# Mutating a nanobody against a RelE/StbE mRNA interferase

The target was the mRNA interferase RelE/StbE from Halolactibacillus. The site combined its N-terminal strand with neighbouring helices, where hydrophobic side chains lay among charged ones.

Target sequence: MYDITFTRHSEKYFKKLKEKPLKKMYKLTLEKIQFNPYSGQQKRGDLSKVYSFDMRYQGVNYEIAYLIIEHPQSKIVVILAGTRENFYEQLKRLI

Starting nanobody: QVQLVESGGGLVQAGGSLRLSCAVSGRTLSDFRMGWFRQAPGKEREFVAGIMTLLDLTYVADSAKGRFTISRDNAKNSVYLQMDSLKPEDTALYYCAAKGASNYSSNSLEEGYQYWGQGTQVTVSS

This is the structural model for those sequences.
Amino acid sequence: MYDITFTRHSEKYFKKLKEKPLKKMYKLTLEKIQFNPYSGQQKRGDLSKVYSFDMRYQGVNYEIAYLIIEHPQSKIVVILAGTRENFYEQLKRLI
Amino acid sequence: QVQLVESGGGLVQAGGSLRLSCAVSGRTLSDFRMGWFRQAPGKEREFVAGIMTLLDLTYVADSAKGRFTISRDNAKNSVYLQMDSLKPEDTALYYCAAKGASNYSSNSLEEGYQYWGQGTQVTVSS
């Protein structure tokens, strides 16, 4: 099981969430990532260090993007979460 | 001004259960990432479990995985450690600890705790 951390950007996103079922879906997904972060989808090209995990909630597609750090201690860094709309462009700005 | 007070320790038979409580005063629980640590005689203090303010994400050390569960209750400003299937090796002084949610000097679960309780003794007999 990996330790999990958040960038300031991703932390602010999760702190603003009000809808409890959406928060619960994010929590369950982050727990899956903590258990096996390599089960996520590795991004391509210049984002190949980034992994993502997709979710569907009430007909809308959501995504979590994260980094896997193995040394000196294994951890996950959550860099972006949100709807899939413009997700790739937002991710490129953060990397 | 921030105080952490543990309770719920005691003597229990192997295979038994205990629930530890940590009451936080002086600040709201949402300001902190909370953890449980333990120290057996002659051993270094070790991390047991942690809970974040963000989404209530938890992490449990491998020695306690599947047996211990960390939780919190914002209304009581308290954090709990439910300990099941206790073993004699779990005998230790258990500490509640807190660190600020924005402590950038430590991204580790196990380091950077600023506030500590007095500890509560857990003794597991064979």

Numbering ran sequentially along each chain, not by an antibody scheme. All structures and binding effects were computed, and only experiments could confirm them.

Initially, the binder's CDR2 supplied most of the packing, with Met52, Leu54, Leu55 and Leu57 covering a patch around target Ile4, Phe6, Phe14 and Leu30. Binder Arg33 in CDR1 and Leu109 in CDR3 engaged target Asp3. Each round was built on the running best and compared with it.

## The edges of the CDR2 patch

Round 1 changed Leu54 to Val and, in CDR3, Asn107 to Ser. The pair was predicted to be harmless but no better, so it was not kept. The shorter valine still reached target Phe6, Glu11 and Phe14, though not Lys15. Binder Asp56 lost its backbone hydrogen bond to target Lys27, perhaps offset by new Leu55 packing against target Tyr26 and Lys27.

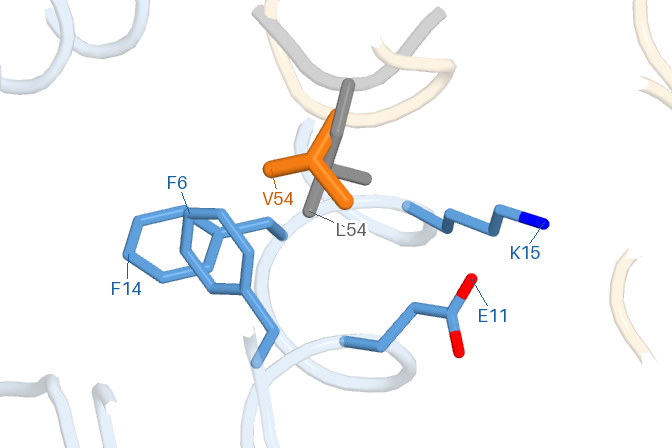
Leu54 to Val, with the old side chain gray, the new one orange, and target Phe6, Glu11, Phe14 and Lys15 blue. Here and below, any dashes link polar atoms that lie close in one sampled model; the text follows the consensus of the predictions, so the two can differ.

In round 2, Thr58 to Trp, Tyr59 to Phe and Ser108 to Asn were predicted to be harmful and were dropped. Tyr59 had rested against target Met1, while the other two only grazed the target. No reliable pose emerged to explain the loss.

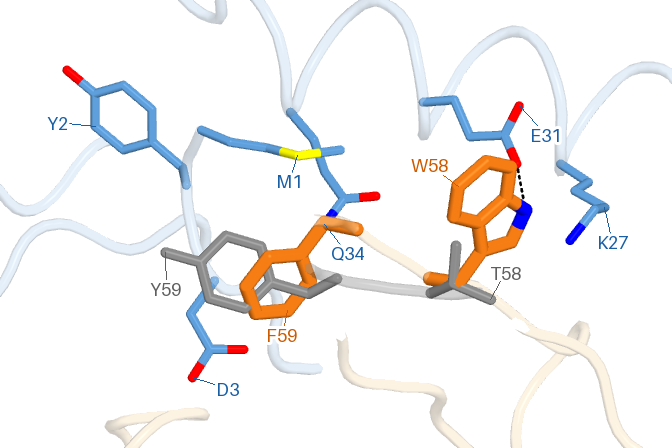
Tyr59 to Phe and Thr58 to Trp near target Met1, Tyr2 and Gln34.

## CDR1 and CDR3 beside the strand

Round 3 combined Arg33 to Tyr, Tyr104 to Arg and Gln114 to Asp, a set predicted to be helpful that became the running best. The pose shifted, and position 33 traded its salt bridge with target Asp3 for packing and a hydrogen bond with target Glu11. Binder Asn107 gained a hydrogen bond to the target Phe6 backbone. Neither new CDR3 residue made steady contact, which pointed to tyrosine without isolating its effect.

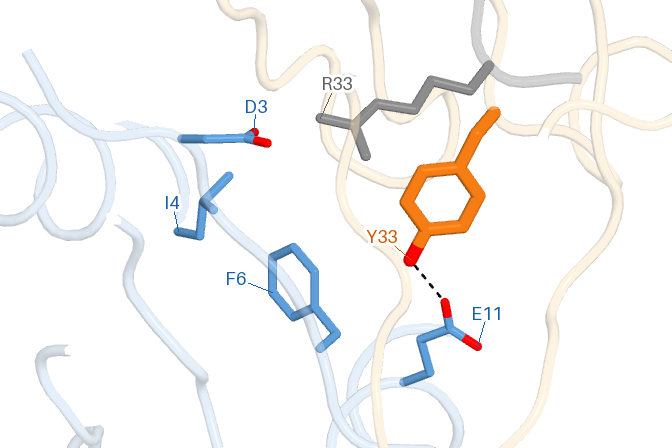
Arg33 to Tyr with target Asp3, Ile4, Phe6 and Glu11.

Asn107 to Asp and Leu109 to Ile followed in round 4, were predicted to be very harmful, and were discarded. The original residues had hydrogen-bonded to target Phe6 and Asp3, respectively. The variant could not be placed confidently, though another carboxylate near target Asp3 and Glu11 may have been unwelcome.

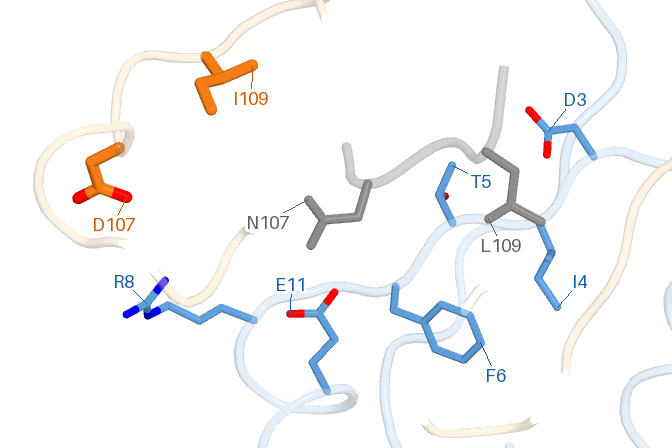
Asn107 to Asp and Leu109 to Ile, laid onto the earlier pose beside target Asp3, Phe6 and Glu11.

## Position 57 on the hydrophobic patch

Round 5 made a single mutation, Leu57 to Ile, which was predicted to be helpful and was carried forward. Isoleucine kept target Ile4, Phe6 and Leu30 and exchanged Gln34 for Lys27, while binder Tyr33 gained packing on target Phe6. Branching closer to the backbone plausibly suited this surface.

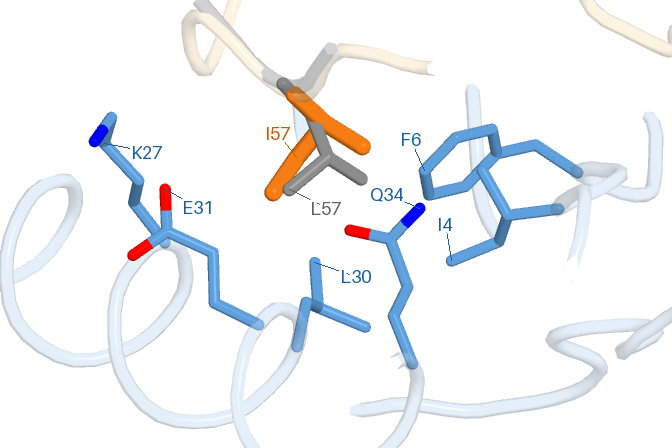
Leu57 to Ile among target Ile4, Phe6, Lys27, Leu30 and Gln34.

For round 6, Ile57 to Val came with Ser106 to Ala. Predicted to be helpful, both joined the running best. Valine, also beta-branched, held the same partners, and binder Leu55 picked up target Tyr26. Position 106 only brushed the strand before and after, so the contacts did not clearly explain the gain.

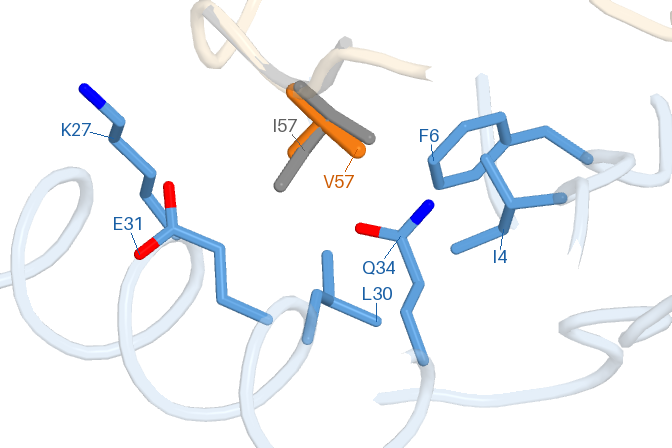
Ile57 to Val among target Ile4, Phe6, Lys27 and Leu30.

## Around target Phe6 and Glu11

Round 7 paired Leu54 to Ser with Asn107 to Leu and was predicted to be strongly harmful, leaving the running best unchanged. Leu54 had lain against target Lys15, and Asn107 had bonded to target Glu11 and the Phe6 backbone. Serine offered less hydrophobic surface and leucine no side-chain hydrogen bonding, but without a dependable pose the cause stayed open.

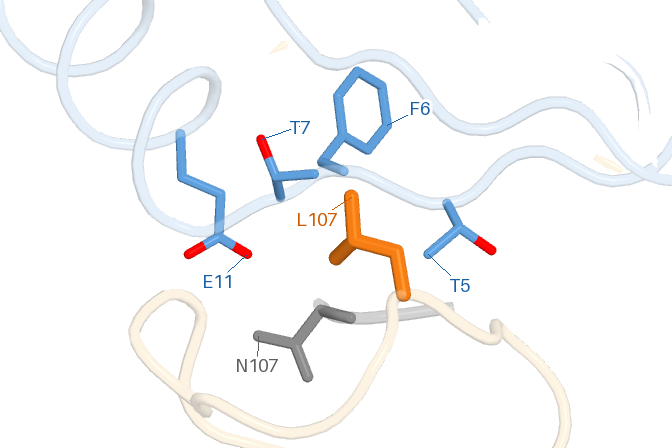
Asn107 to Leu, laid onto the earlier pose near target Thr5, Phe6 and Glu11.

Tyr33 to Lys, Val57 to Leu and Ser105 to Tyr made up round 8, which was predicted to be very harmful and was set aside. Lysine lost the tyrosine's hold on target Phe6 and Glu11, and Leu57 missed target Lys27. Position 105 swapped a backbone bond with target Arg8 for packing on Thr7, and binder Asn107 lost its hydrogen bonds.

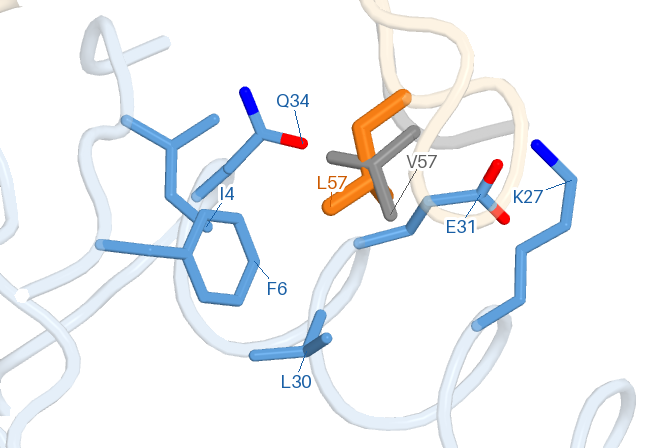
Val57 to Leu with target Ile4, Phe6, Lys27 and Leu30.

Round 9 tried Tyr33 to Lys with Ala106 to Ser. This too was predicted to be severely harmful and was dropped. Lys33 again found no steady partner, Ser106 merely skimmed target Lys75, and CDR3 lost backbone bonds to target Phe6 and Arg8. A flexible positive charge apparently could not replace the ring, even near a glutamate.

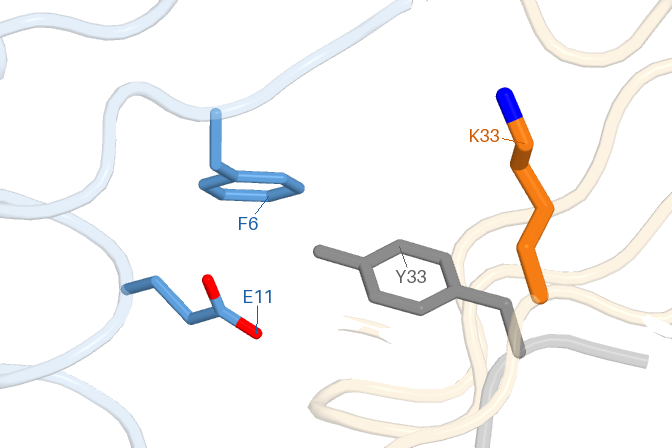
Tyr33 to Lys beside target Phe6 and Glu11.

In round 10, Asp31 to Glu, Tyr33 to Ile and Leu54 to Arg were predicted to be very harmful, and none was kept. The binder took a different pose, with position 54 leaving target Lys15 and Lys23 for the C-terminal Leu94 and Ile95. Neither mutated CDR1 residue held the target steadily.

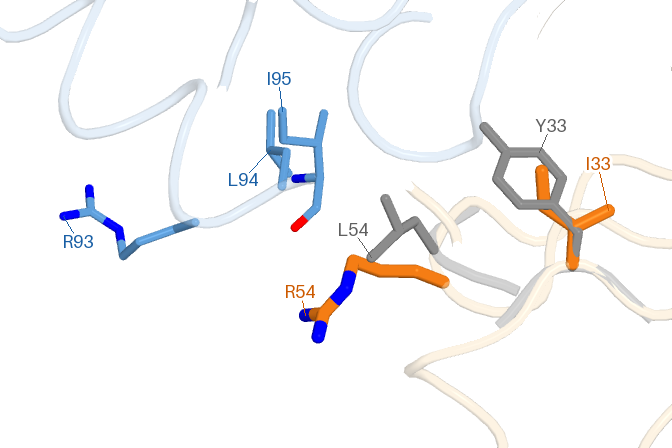
Leu54 to Arg and Tyr33 to Ile, with the old binder laid onto the new pose near target Arg93, Leu94 and Ile95.

## CDR3 along the N-terminal strand

Round 11 changed only Ser108 to Asp, which was predicted to be highly harmful and was rejected. Serine had sat against target Thr5. Repulsion from nearby target Asp3 was a reasonable inference, although the variant gave no trustworthy pose.

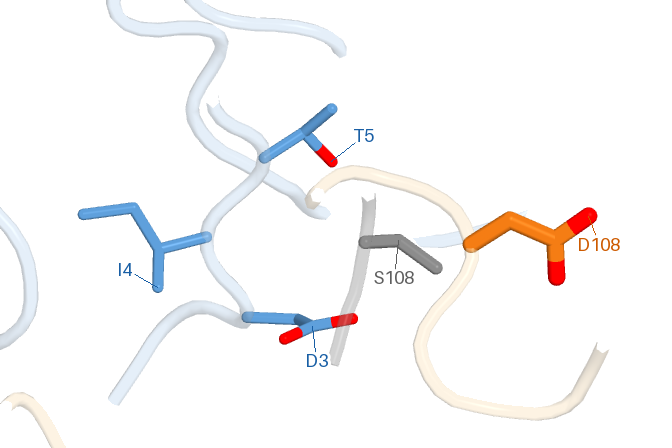
Ser108 to Asp, laid onto the earlier pose beside target Asp3, Ile4 and Thr5.

Round 12 brought Val57 to Ile, Asn107 to Leu and Leu109 to Val. Together they were predicted to be helpful and became the running best. In a shifted pose, position 107 left target Phe6 and Glu11, bonded through its backbone to Asp3 and Ile4, and packed against Ile4. Val109 gave up that packing, and Ile57 lost target Phe6. Binder Tyr33 gained hydrogen bonds to target Thr5 and the Phe6 backbone. Leu107 had also appeared in round 7, so its value may have depended on its companions.

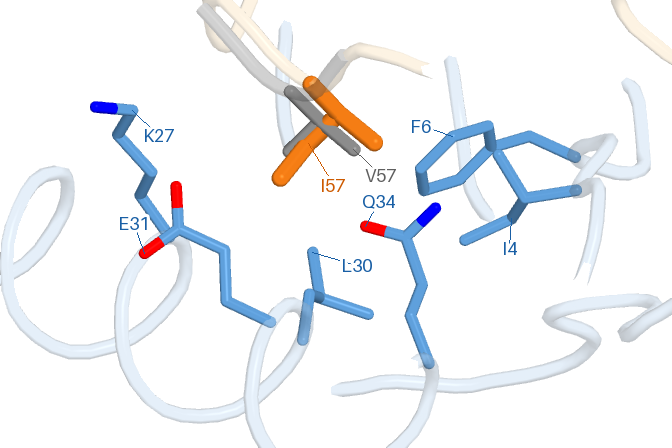
Val57 to Ile with target Ile4, Phe6, Lys27 and Leu30.

## CDR2 and the surrounding polar contacts

Leu54 to Tyr, Leu55 to Phe and Ala106 to Tyr, in round 13, were predicted to be very harmful and went no further. The leucines had covered target Phe6, Phe14, Lys15 and Lys23, and alanine had fitted against target Asp3 and Lys75. The rings may have been too bulky, but no reliable model showed this.

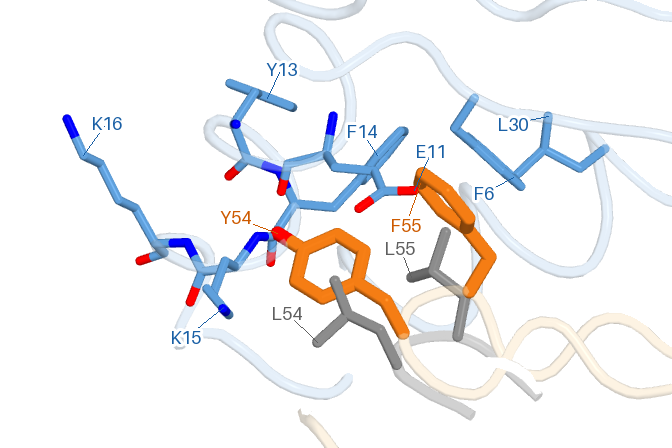
Leu55 to Phe and Leu54 to Tyr, laid onto the earlier pose near target Phe6, Phe14 and Lys15.

Round 14 took Thr58 to Tyr, a mutation predicted to be harmless, with no gain to carry forward. Both residues bonded to target Gln34 through their backbone, which probably explained the tolerance.

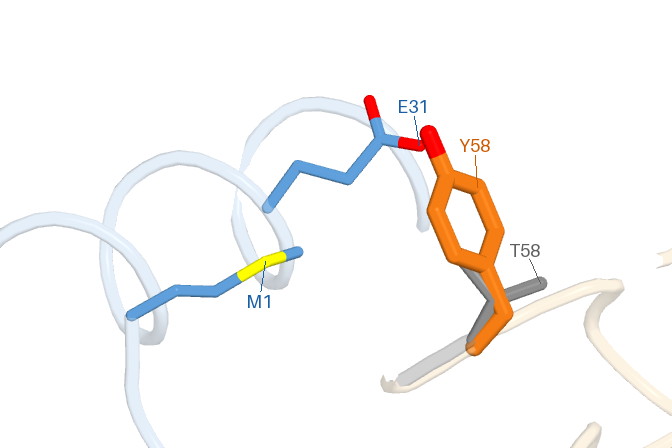
Thr58 to Tyr near target Met1 and Glu31.

With Tyr33 to Arg and Arg104 to Pro, round 15 was predicted to be strongly harmful, and the running best stood. Hydrogen bonds to target Thr5 and Phe6 survived, but both positions lost target Glu11, including a salt bridge that Arg104 had by then formed. Binder Leu107 also came off the target Ile4 side chain. Strand hydrogen bonds alone seemed insufficient.

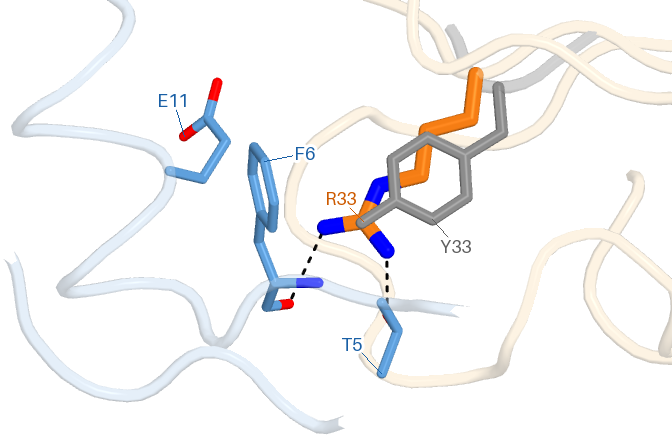
Tyr33 to Arg with target Thr5, Phe6 and Glu11.

Round 16 tested Leu55 to Tyr alone. It was predicted to be very harmful and was discarded. Leucine had nestled among target Phe6, Phe14 and Lys23, where a larger ring with a polar tip plausibly did not fit. The variant's placement remained uncertain.

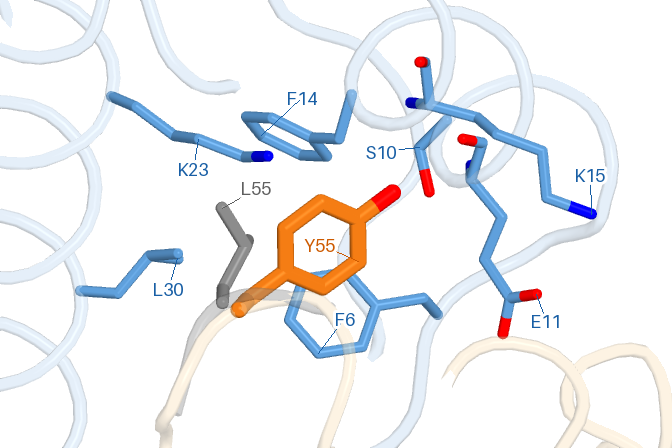
Leu55 to Tyr, laid onto the earlier pose among target Phe6, Phe14 and Lys23.

Tyr59 to Arg, in round 17, was predicted to be severely harmful and was not adopted. Packing on target Tyr2 and Asp3 gave way to contacts with Met1 and a salt bridge with Asp3. However, binder Tyr33 lost its grip on target Thr5 and the Phe6 backbone, so an attractive local charge pair may have cost more elsewhere.

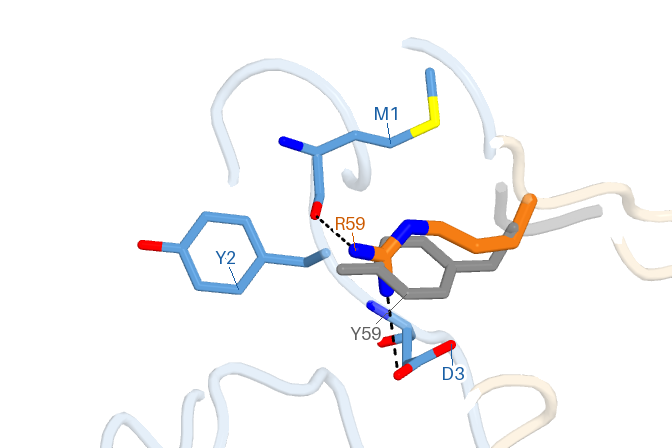
Tyr59 to Arg beside target Met1, Tyr2 and Asp3.

Round 18 combined Asp56 to Phe, Ala101 to Ser and Ser108 to Asp, which were predicted to be very harmful and were dropped. Asp56 had leaned on target Lys27, Ala101 had hardly reached target Arg8, and Ser108 had hydrogen-bonded to target Asp3. No convincing pose resulted, but round 11 made Asp108 a suspect.

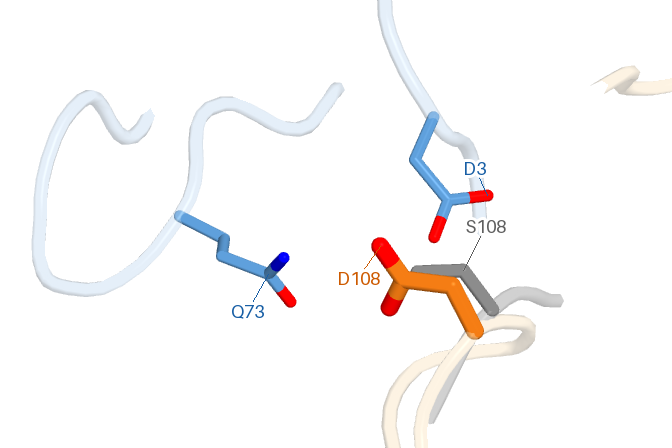
Ser108 to Asp, laid onto the earlier pose near target Asp3 and Gln73.

## The whole interface

The overall best came from round 12, with a confidently modelled interface and far better predicted binding than the start. It carried Arg33 to Tyr, Leu57 to Ile, Tyr104 to Arg, Ser106 to Ala, Asn107 to Leu, Leu109 to Val and Gln114 to Asp.

Final nanobody: QVQLVESGGGLVQAGGSLRLSCAVSGRTLSDFYMGWFRQAPGKEREFVAGIMTLLDITYVADSAKGRFTISRDNAKNSVYLQMDSLKPEDTALYYCAAKGASNRSALSVEEGYDYWGQGTQVTVSS

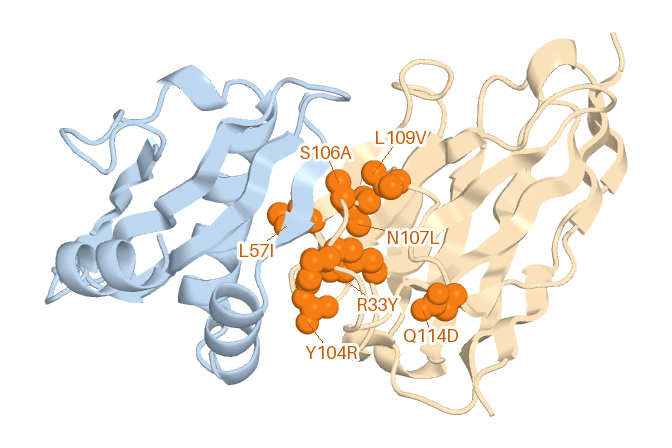
The final complex, with the target pale blue, the binder pale orange and side chains that differ from the start as orange spheres.

The predictions favored aliphatic CDR2 side chains on the target's hydrophobic patch: Met52, Leu54, Leu55 and a beta-branched residue at 57. They also favored binder Tyr33 spanning target Thr5, Phe6 and Glu11, and binder Tyr59 against the target's N-terminus. CDR3 did best with its backbone bonded along the strand, Arg104 paired with target Glu11, Leu107 on target Ile4, and small Ala106 and Ser108 beside target Asp3.

The clearest predicted liabilities, each tested alone, were tyrosine at 55, arginine at 59 and aspartate at 108. Replacing Tyr33 was also consistently disfavored, though always alongside other mutations.